# Interface mutations in an antibody Fv designed against TnpV

The target was a TnpV protein from Lachnospiraceae, possibly a single domain of it. The site was a mostly helical surface together with the C-terminal tail.

Target sequence: MAIAISYHKGEYGMMYPNIEAEQEKLRLGKFGIMAMEYLEQNHRGRYQMLKMMGRLNEVLQPVEEEANQLLEATVKAYLKKHQPKQKDSTMEMWKIREQAQRTAEETVMAEVINKYH

Starting Fv: VH: EVQLQESGPSLVKPSQTLSLTCSVTGDSISSNSWSWIRKFPGNKLEYMGYIGGSGYKVYHPSLKSRISITRDTSKNQHYLQLSSVTTEDTATYYCANTRRGYWGEGTLVTVSA VL: DIVLTQSPATLSVTPGDSVSLSCRASQSVIPVLHWYQQKSHESPRLLIKYATLRASGIPSRFSGSGSGTDFTLSINSVETEDFGMYFCQQSRGDNYTFGGGTKLEIK

Predicted complex (target, then binder):
Amino acid sequence: MAIAISYHKGEYGMMYPNIEAEQEKLRLGKFGIMAMEYLEQNHRGRYQMLKMMGRLNEVLQPVEEEANQLLEATVKAYLKKHQPKQKDSTMEMWKIREQAQRTAEETVMAEVINKYH
Amino acid sequence: EVQLQESGPSLVKPSQTLSLTCSVTGDSISSNSWSWIRKFPGNKLEYMGYIGGSGYKVYHPSLKSRISITRDTSKNQHYLQLSSVTTEDTATYYCANTRRGYWGEGTLVTVSA
Amino acid sequence: DIVLTQSPATLSVTPGDSVSLSCRASQSVIPVLHWYQQKSHESPRLLIKYATLRASGIPSRFSGSGSGTDFTLSINSVETEDFGMYFCQQSRGDNYTFGGGTKLEIK
């Protein structure tokens, strides 16, 4: 990346760096990206500052980790509570697991992603 | 290694404002949420509130009229203020990052005439 | 407020016993429930997050179970360093609450 940094004038008279050639390499899964979108939509100033400073990964990876931990816990709880009536039924087990995943994702959205600040 | 340390007066008179500081080392306070919790005599714990990385604040409803949690990112500190204290506010006060399980040592604050 | 009721209030055991501590919520907290240990003159220590996941560095003799309203912390073969207070805490929504605690003491 070139070291020379130029600036442009944005809204409200603020000066913004013209750095576009190299963006922070994000190592985020689905939930980290969802948290990033939540941040952009609900805390735009913070999002733009973190993006310009290359700190999105630092802030969002812990959120990704927490989201996956809650997902795992919620799926386990669902599967323990919802057992197939026919133990050998592959189709019934697949449906139960898919419902567990959907329910767990809704929980993660409500309790982690949409509460991220 | 993340460390949290509470500081402030150990004795406060009724009707005054209790003010405490949490100093954080090993992490940026703008990257995480930071909580205040207190433990009353008799081992009851109360979650008082938190301040998020964005500066967003959440307070326990019973304290909402008296509590303020603020921060100074340049000093890497966050603060608790609790106004109009009574003897019922006597407790050990902790700052914490409950997501990561980090807690300060706690500081006993006695409210006494 | 979501009320967390812990039972028993005091549990007296001999080292080597296995025990279970109960936490009951007044309404569902999904598995957004956590367990803490607090020994005399120490800060609380996170044991279990999200009902079942051991926090880093927590021995395998600690385990958690439950969902919805009924939760259990189990200690398999209690050791002398395990005596102290145990609290459950829920973090559903923005209204975080603690249980009243269970004291684990030597018989």

All complexes were modelled, and the binding outcomes were predicted from them rather than measured. Numbering is sequential along each chain; binder residues carry VH or VL, and residues without either label belong to the target.

Initially, the heavy chain contacted target H43, R46, R55, E66 and the terminal H117, while the light chain lay against the helix from E66 to T74 and reached T107, E111 and K115. Each candidate was made from, and compared with, the best design so far, called the baseline.

## The C-terminal tail and the interface rim

The first candidate carried VH S54->P/VL G93->S. In CDR-H2, VH S54 had rested against H43 and H117 and hydrogen-bonded to the H117 backbone; in CDR-L3, the VL G93 backbone had bonded to E111 and K115. With both mutations, the modelled complex seemed much more loosely bound. No reliable pose emerged. Proline lacks both serine's hydroxyl and a backbone NH, which may have released H117, although neither mutation was isolated.

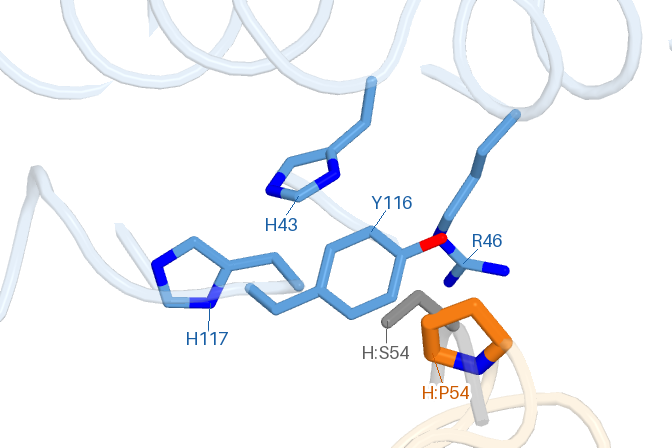
VH S54->P, with the old side chain in gray, the new one in orange and target H43, R46, Y116 and H117 in blue. Here and below, any dashes link polar atoms that lie close in one sampled model; the text counts only contacts that most of the models share.

VL Y96->R replaced a CDR-L3 tyrosine that only grazed K115. The mutation appeared to impair predicted binding severely. The Fv could not be placed with confidence, but repulsion between the arginine and K115 was a plausible cause.

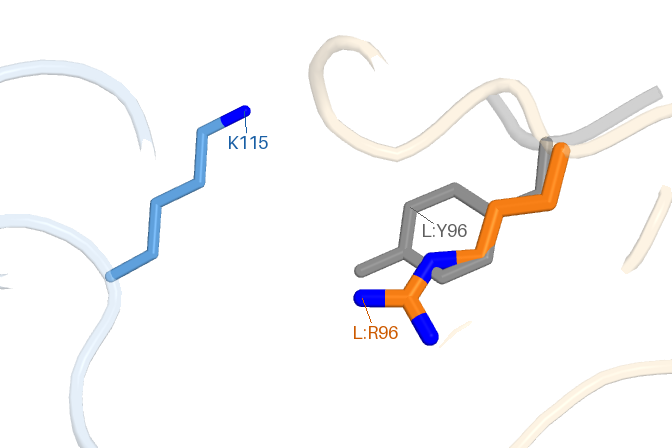
VL Y96->R beside target K115.

VL K49->S shortened a framework lysine in marginal contact with Q69. Scoring it suggested far poorer predicted binding. The pose was uncertain, and so slight an original contact did not explain the loss.

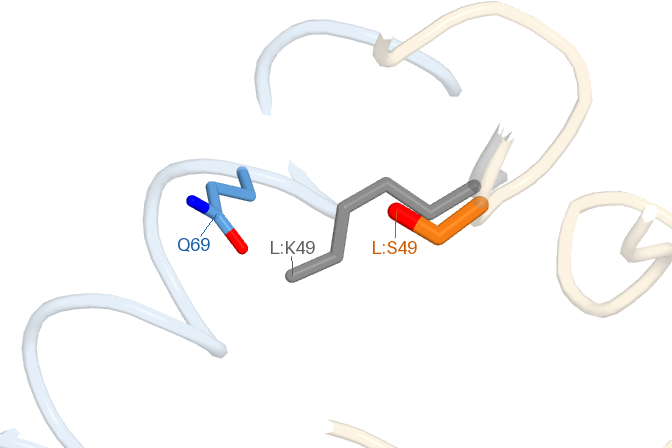
VL K49->S overlaid on the baseline pose, with target Q69.

VH Y56->W/VH R100->P altered a CDR-H2 tyrosine lying against H117 and a CDR-H3 arginine that brushed P62. The model predicted greatly impaired binding and gave no dependable arrangement. The larger ring may have crowded H117, or proline may have distorted the loop next to the salt bridge between VH R99 and target E66.

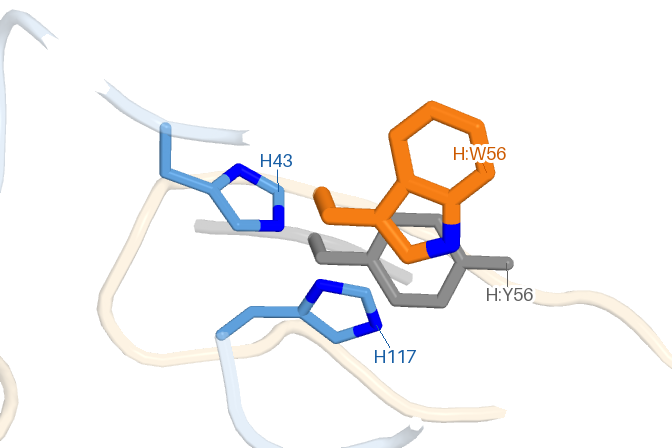
VH Y56->W with target H43 and H117.

The next candidate combined VH S31->R/VH R100->Y/VL Y96->D. VH S31, in CDR-H1, had hydrogen-bonded to R55, while the other two residues had lightly touched P62 and K115, respectively. With these mutations, the modelled complex seemed about as tightly bound, and they were not retained. VH R31 formed a salt bridge with E58 but also approached the positive R55, so attraction and repulsion may have cancelled. VH Y100 still only skimmed P62, and VL D96 made no persistent contact.

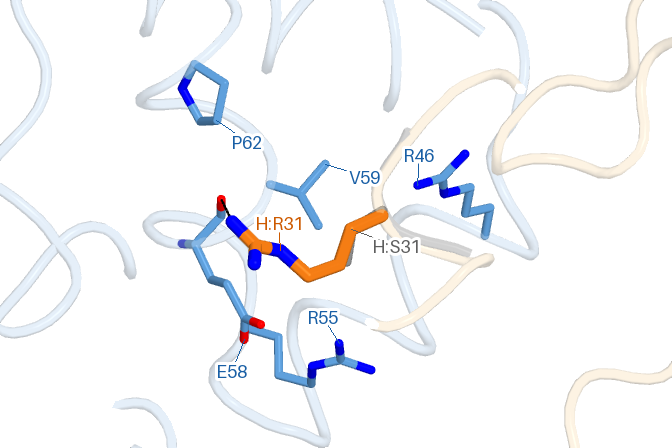
VH S31->R among target R46, R55, E58, V59 and P62.

## CDR-L3 and the C-terminal helix

VL R92->G removed a side chain at the fringe of E111 and K115. This appeared to weaken predicted binding sharply. No trustworthy pose remained. Losing a positive charge near E111, or making the loop more flexible, could have mattered more than the sparse contacts implied.

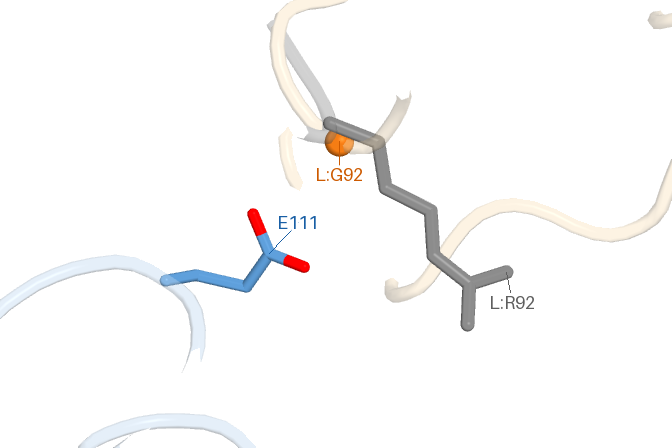
VL R92->G overlaid on the baseline pose, with target E111.

VL G93->H/VL Y96->D changed the glycine whose backbone bonded to E111 and K115, along with the tyrosine bordering K115. Scoring the pair suggested essentially unchanged predicted binding, so the baseline stood. VL H93 kept the bond to E111 but not to K115, and VL D96 had no stable partner. Elsewhere, VH G53 lost its backbone bond to H117, and VH D27 neared the like-charged E58. Glycine therefore seemed dispensable at VL 93, at least in this pairing.

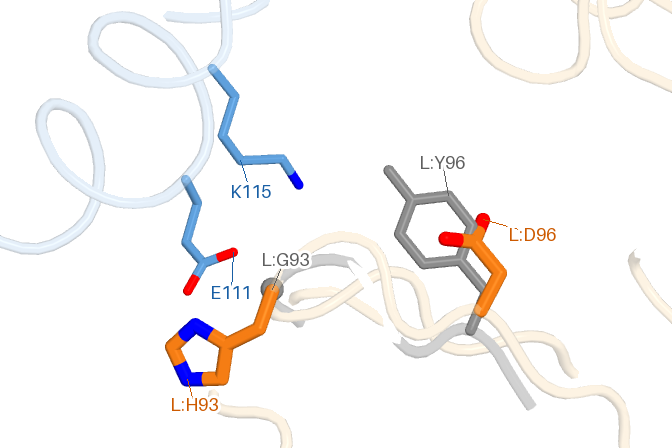
VL G93->H/VL Y96->D with target E111 and K115.

## CDR-H2 and CDR-H3

VH Y50->W enlarged a CDR-H2 aromatic residue that sat against H117. The model's prediction was much weaker binding, without a well-defined pose. The indole may have been too bulky for the space beside the target's tail.

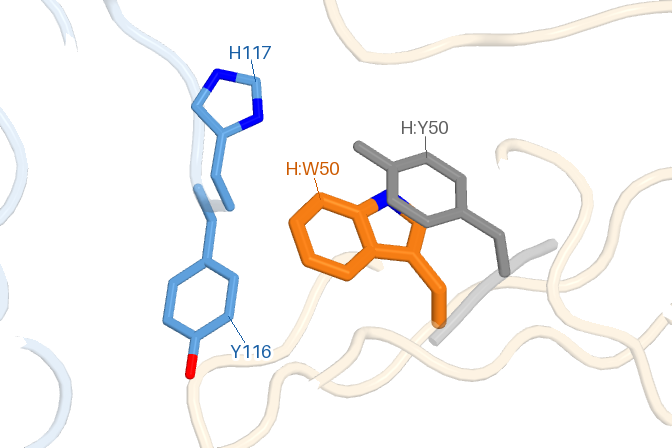
VH Y50->W beside target Y116 and H117.

VH R100->K exchanged the arginine at the edge of P62 for another positive residue. With this mutation, the modelled complex seemed more tightly bound, and the candidate became the baseline. VH K100 held no steady contact with the target, so the contacts left the gain unexplained.

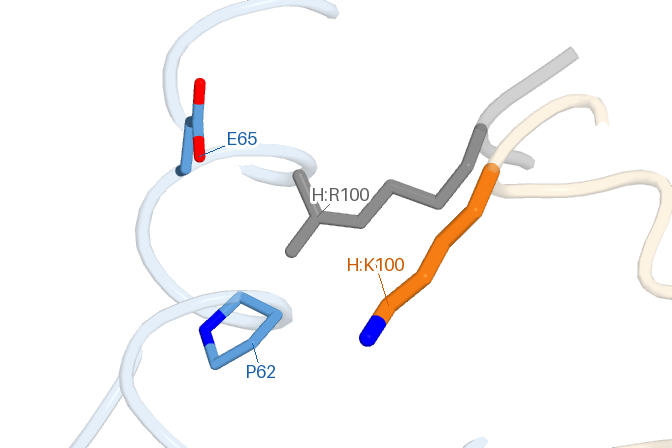
VH R100->K with target P62 and E65.

## CDR-H1, CDR-L1 and CDR-L2 on the helical surface

VH S30->Q/VL K49->T/VL Y96->D affected three regions. In the new baseline, the VH S30 backbone had bonded to R46, VL K49 had hydrogen-bonded to Q69, and VL Y96 had just reached K115. The combination appeared to impair predicted binding greatly, leaving the pose unresolved. Loss of the lysine was a reasonable suspect, since serine alone there had also been damaging, but the other mutations could have contributed.

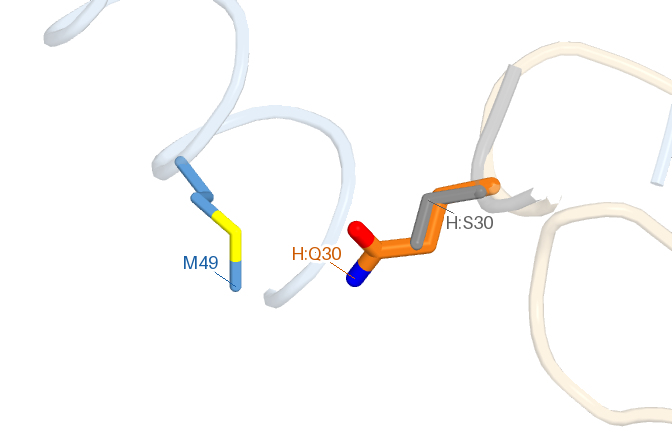
VH S30->Q overlaid on the baseline pose, with target M49.

VH S31->A/VL Y50->G removed a hydroxyl bonded to R55 and a CDR-L2 tyrosine that bonded to E66 and lay across E66, Q69 and L70. Scoring this candidate suggested much poorer predicted binding. Its contacts could not be assigned reliably. Stripping the ring from the helix face probably cost substantial packing, though its effect was not separated from that of the alanine.

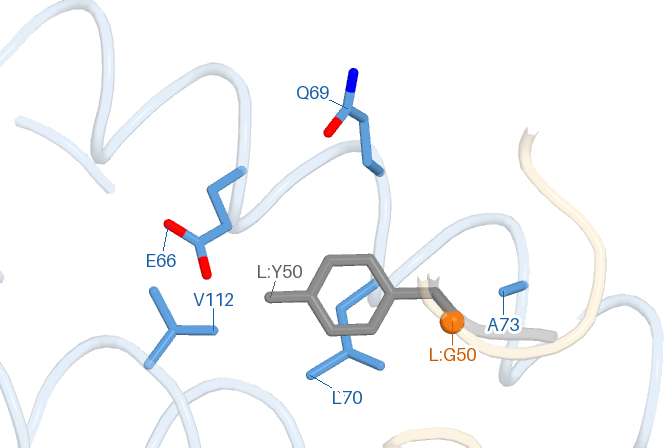
VL Y50->G overlaid on the baseline pose, with target E66, Q69, L70, A73 and V112.

In VH S30->R/VL I30->N/VL G93->K, the original residues had supplied, respectively, a backbone bond to R46, packing against T107, and backbone bonds to E111 and K115. The model predicted severely impaired binding and found no convincing placement. New positive charges near R46 and K115, or a polar amide replacing a hydrophobic contact, could each have been responsible.

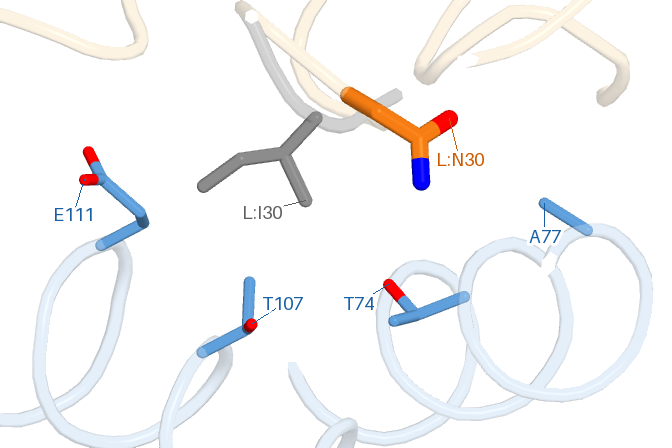
VL I30->N overlaid on the baseline pose, with target T74, A77, T107 and E111.

VL P31->V/VL V32->M changed adjacent CDR-L1 residues, the proline resting on A73 and T74 and the valine on L70 and E111. With the pair, the modelled complex seemed far more tightly bound, and both mutations were carried forward. The new side chains kept the same partners, perhaps fitting them better through a less constrained backbone and the longer, pliable methionine; neither could be credited alone. Heavy-chain contacts also shifted. VH S31 traded its R55 bond for packing against E58, VH G53 gained a backbone bond to R46, VH K100 formed a salt bridge with E65, and VH S54 released H43.

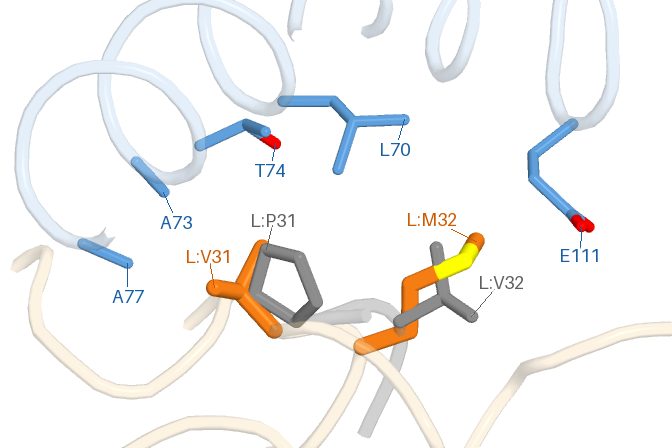
VL P31->V/VL V32->M with target L70, A73, T74, A77 and E111.

## CDR-H2 and its surroundings

VH Y50->Q/VH G53->V replaced a tyrosine that by then scarcely met H117 and the glycine whose backbone bonded to R46. The mutations appeared to have little effect on predicted binding and were not kept. VH Q50 remained marginal to H117, while VH V53 preserved the R46 bond and added packing against V59. VL R92 gained a backbone bond to K115, but VL G93 lost its bond to E111 and VH K100 its salt bridge. These gains and losses may have balanced.

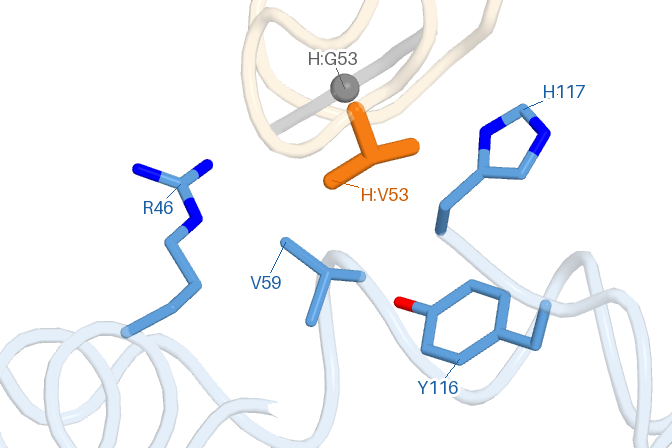
VH G53->V with target R46, V59, Y116 and H117.

VH S54->K replaced a serine that leaned on R46 and held the H117 backbone through both its own backbone and its hydroxyl. Scoring it suggested poorer predicted binding, and the baseline was retained. The lysine bonded to H43, packed against H43, R46 and H117, and kept the backbone bond, but the hydroxyl bond disappeared, as did the salt bridge from VH K100. Losing the hydroxyl and placing a positive charge beside R46 probably outweighed the added contact.

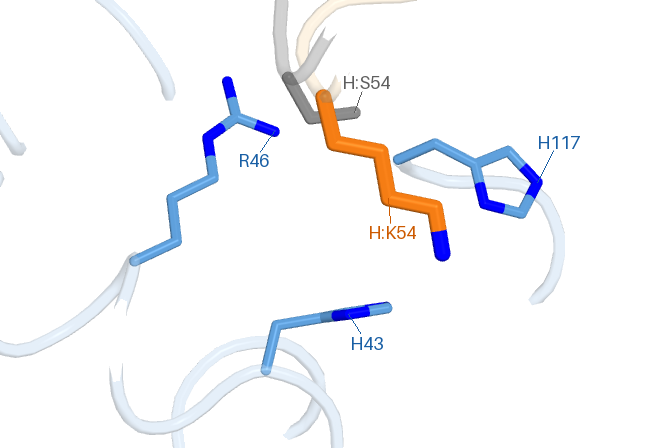
VH S54->K with target H43, R46 and H117.

VH S33->E/VH V58->Y/VL N95->P changed residues in CDR-H1, CDR-H2 and CDR-L3 that had no lasting contact with the target. The model predicted improved binding, and all three were adopted. None of the new residues engaged the target steadily either. Instead, VH S30 gained bonds to R55 and E58, and the VH G53 backbone switched from R46 to R55, while VH S54 lost its backbone-to-backbone bond with H117 and VH K100 its salt bridge. An indirect effect on loop shape was plausible, but could not be traced to any one mutation.

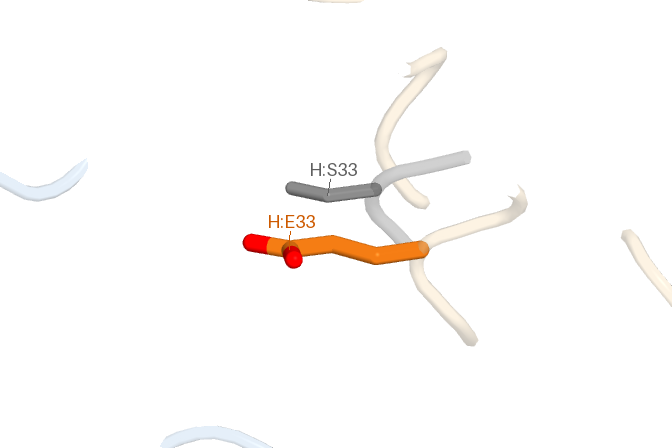
VH S33->E, with no target residue near enough to be drawn.

## The assembled interface

The best design overall carried VH S33->E/VH V58->Y/VH R100->K and VL P31->V/VL V32->M/VL N95->P. It was predicted to bind far better than the starting Fv, with a confidently modelled interface.

Final Fv: VH: EVQLQESGPSLVKPSQTLSLTCSVTGDSISSNEWSWIRKFPGNKLEYMGYIGGSGYKYYHPSLKSRISITRDTSKNQHYLQLSSVTTEDTATYYCANTRKGYWGEGTLVTVSA VL: DIVLTQSPATLSVTPGDSVSLSCRASQSVIVMLHWYQQKSHESPRLLIKYATLRASGIPSRFSGSGSGTDFTLSINSVETEDFGMYFCQQSRGDPYTFGGGTKLEIK

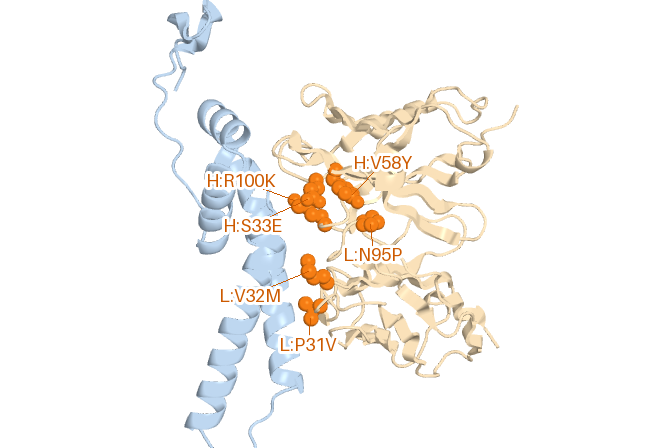
The final complex, with the target in pale blue, the binder in pale orange and side chains differing from the start as orange spheres.

The predictions favored hydrophobic side chains at VL I30, VL V31 and VL M32 against target L70, A73, T107 and E111, flanked by the aromatic VL Y50 and aliphatic VL L53 around Q69. Positive residues suited the acidic sites, with VH R99 and VL K49 pairing with E66 and VL R92 with E111. Small polar residues suited VH 30, beside R55 and E58, and VH 54, beside the H117 backbone, while the ring of VH Y56 covered H117. Lysine was preferred to arginine at VH 100, even without a lasting salt bridge.

The predictions disfavored tryptophan at VH 50, lysine at VH 54, arginine at VL 96, and shortening of VL K49 or VL R92. Evidence against proline at VH 54 or VH 100, and against removing VL Y50 or VL I30, came only from combined mutations. Extra contacts alone did not ensure better predicted binding, particularly when they brought a positive charge close to target R46 or R55.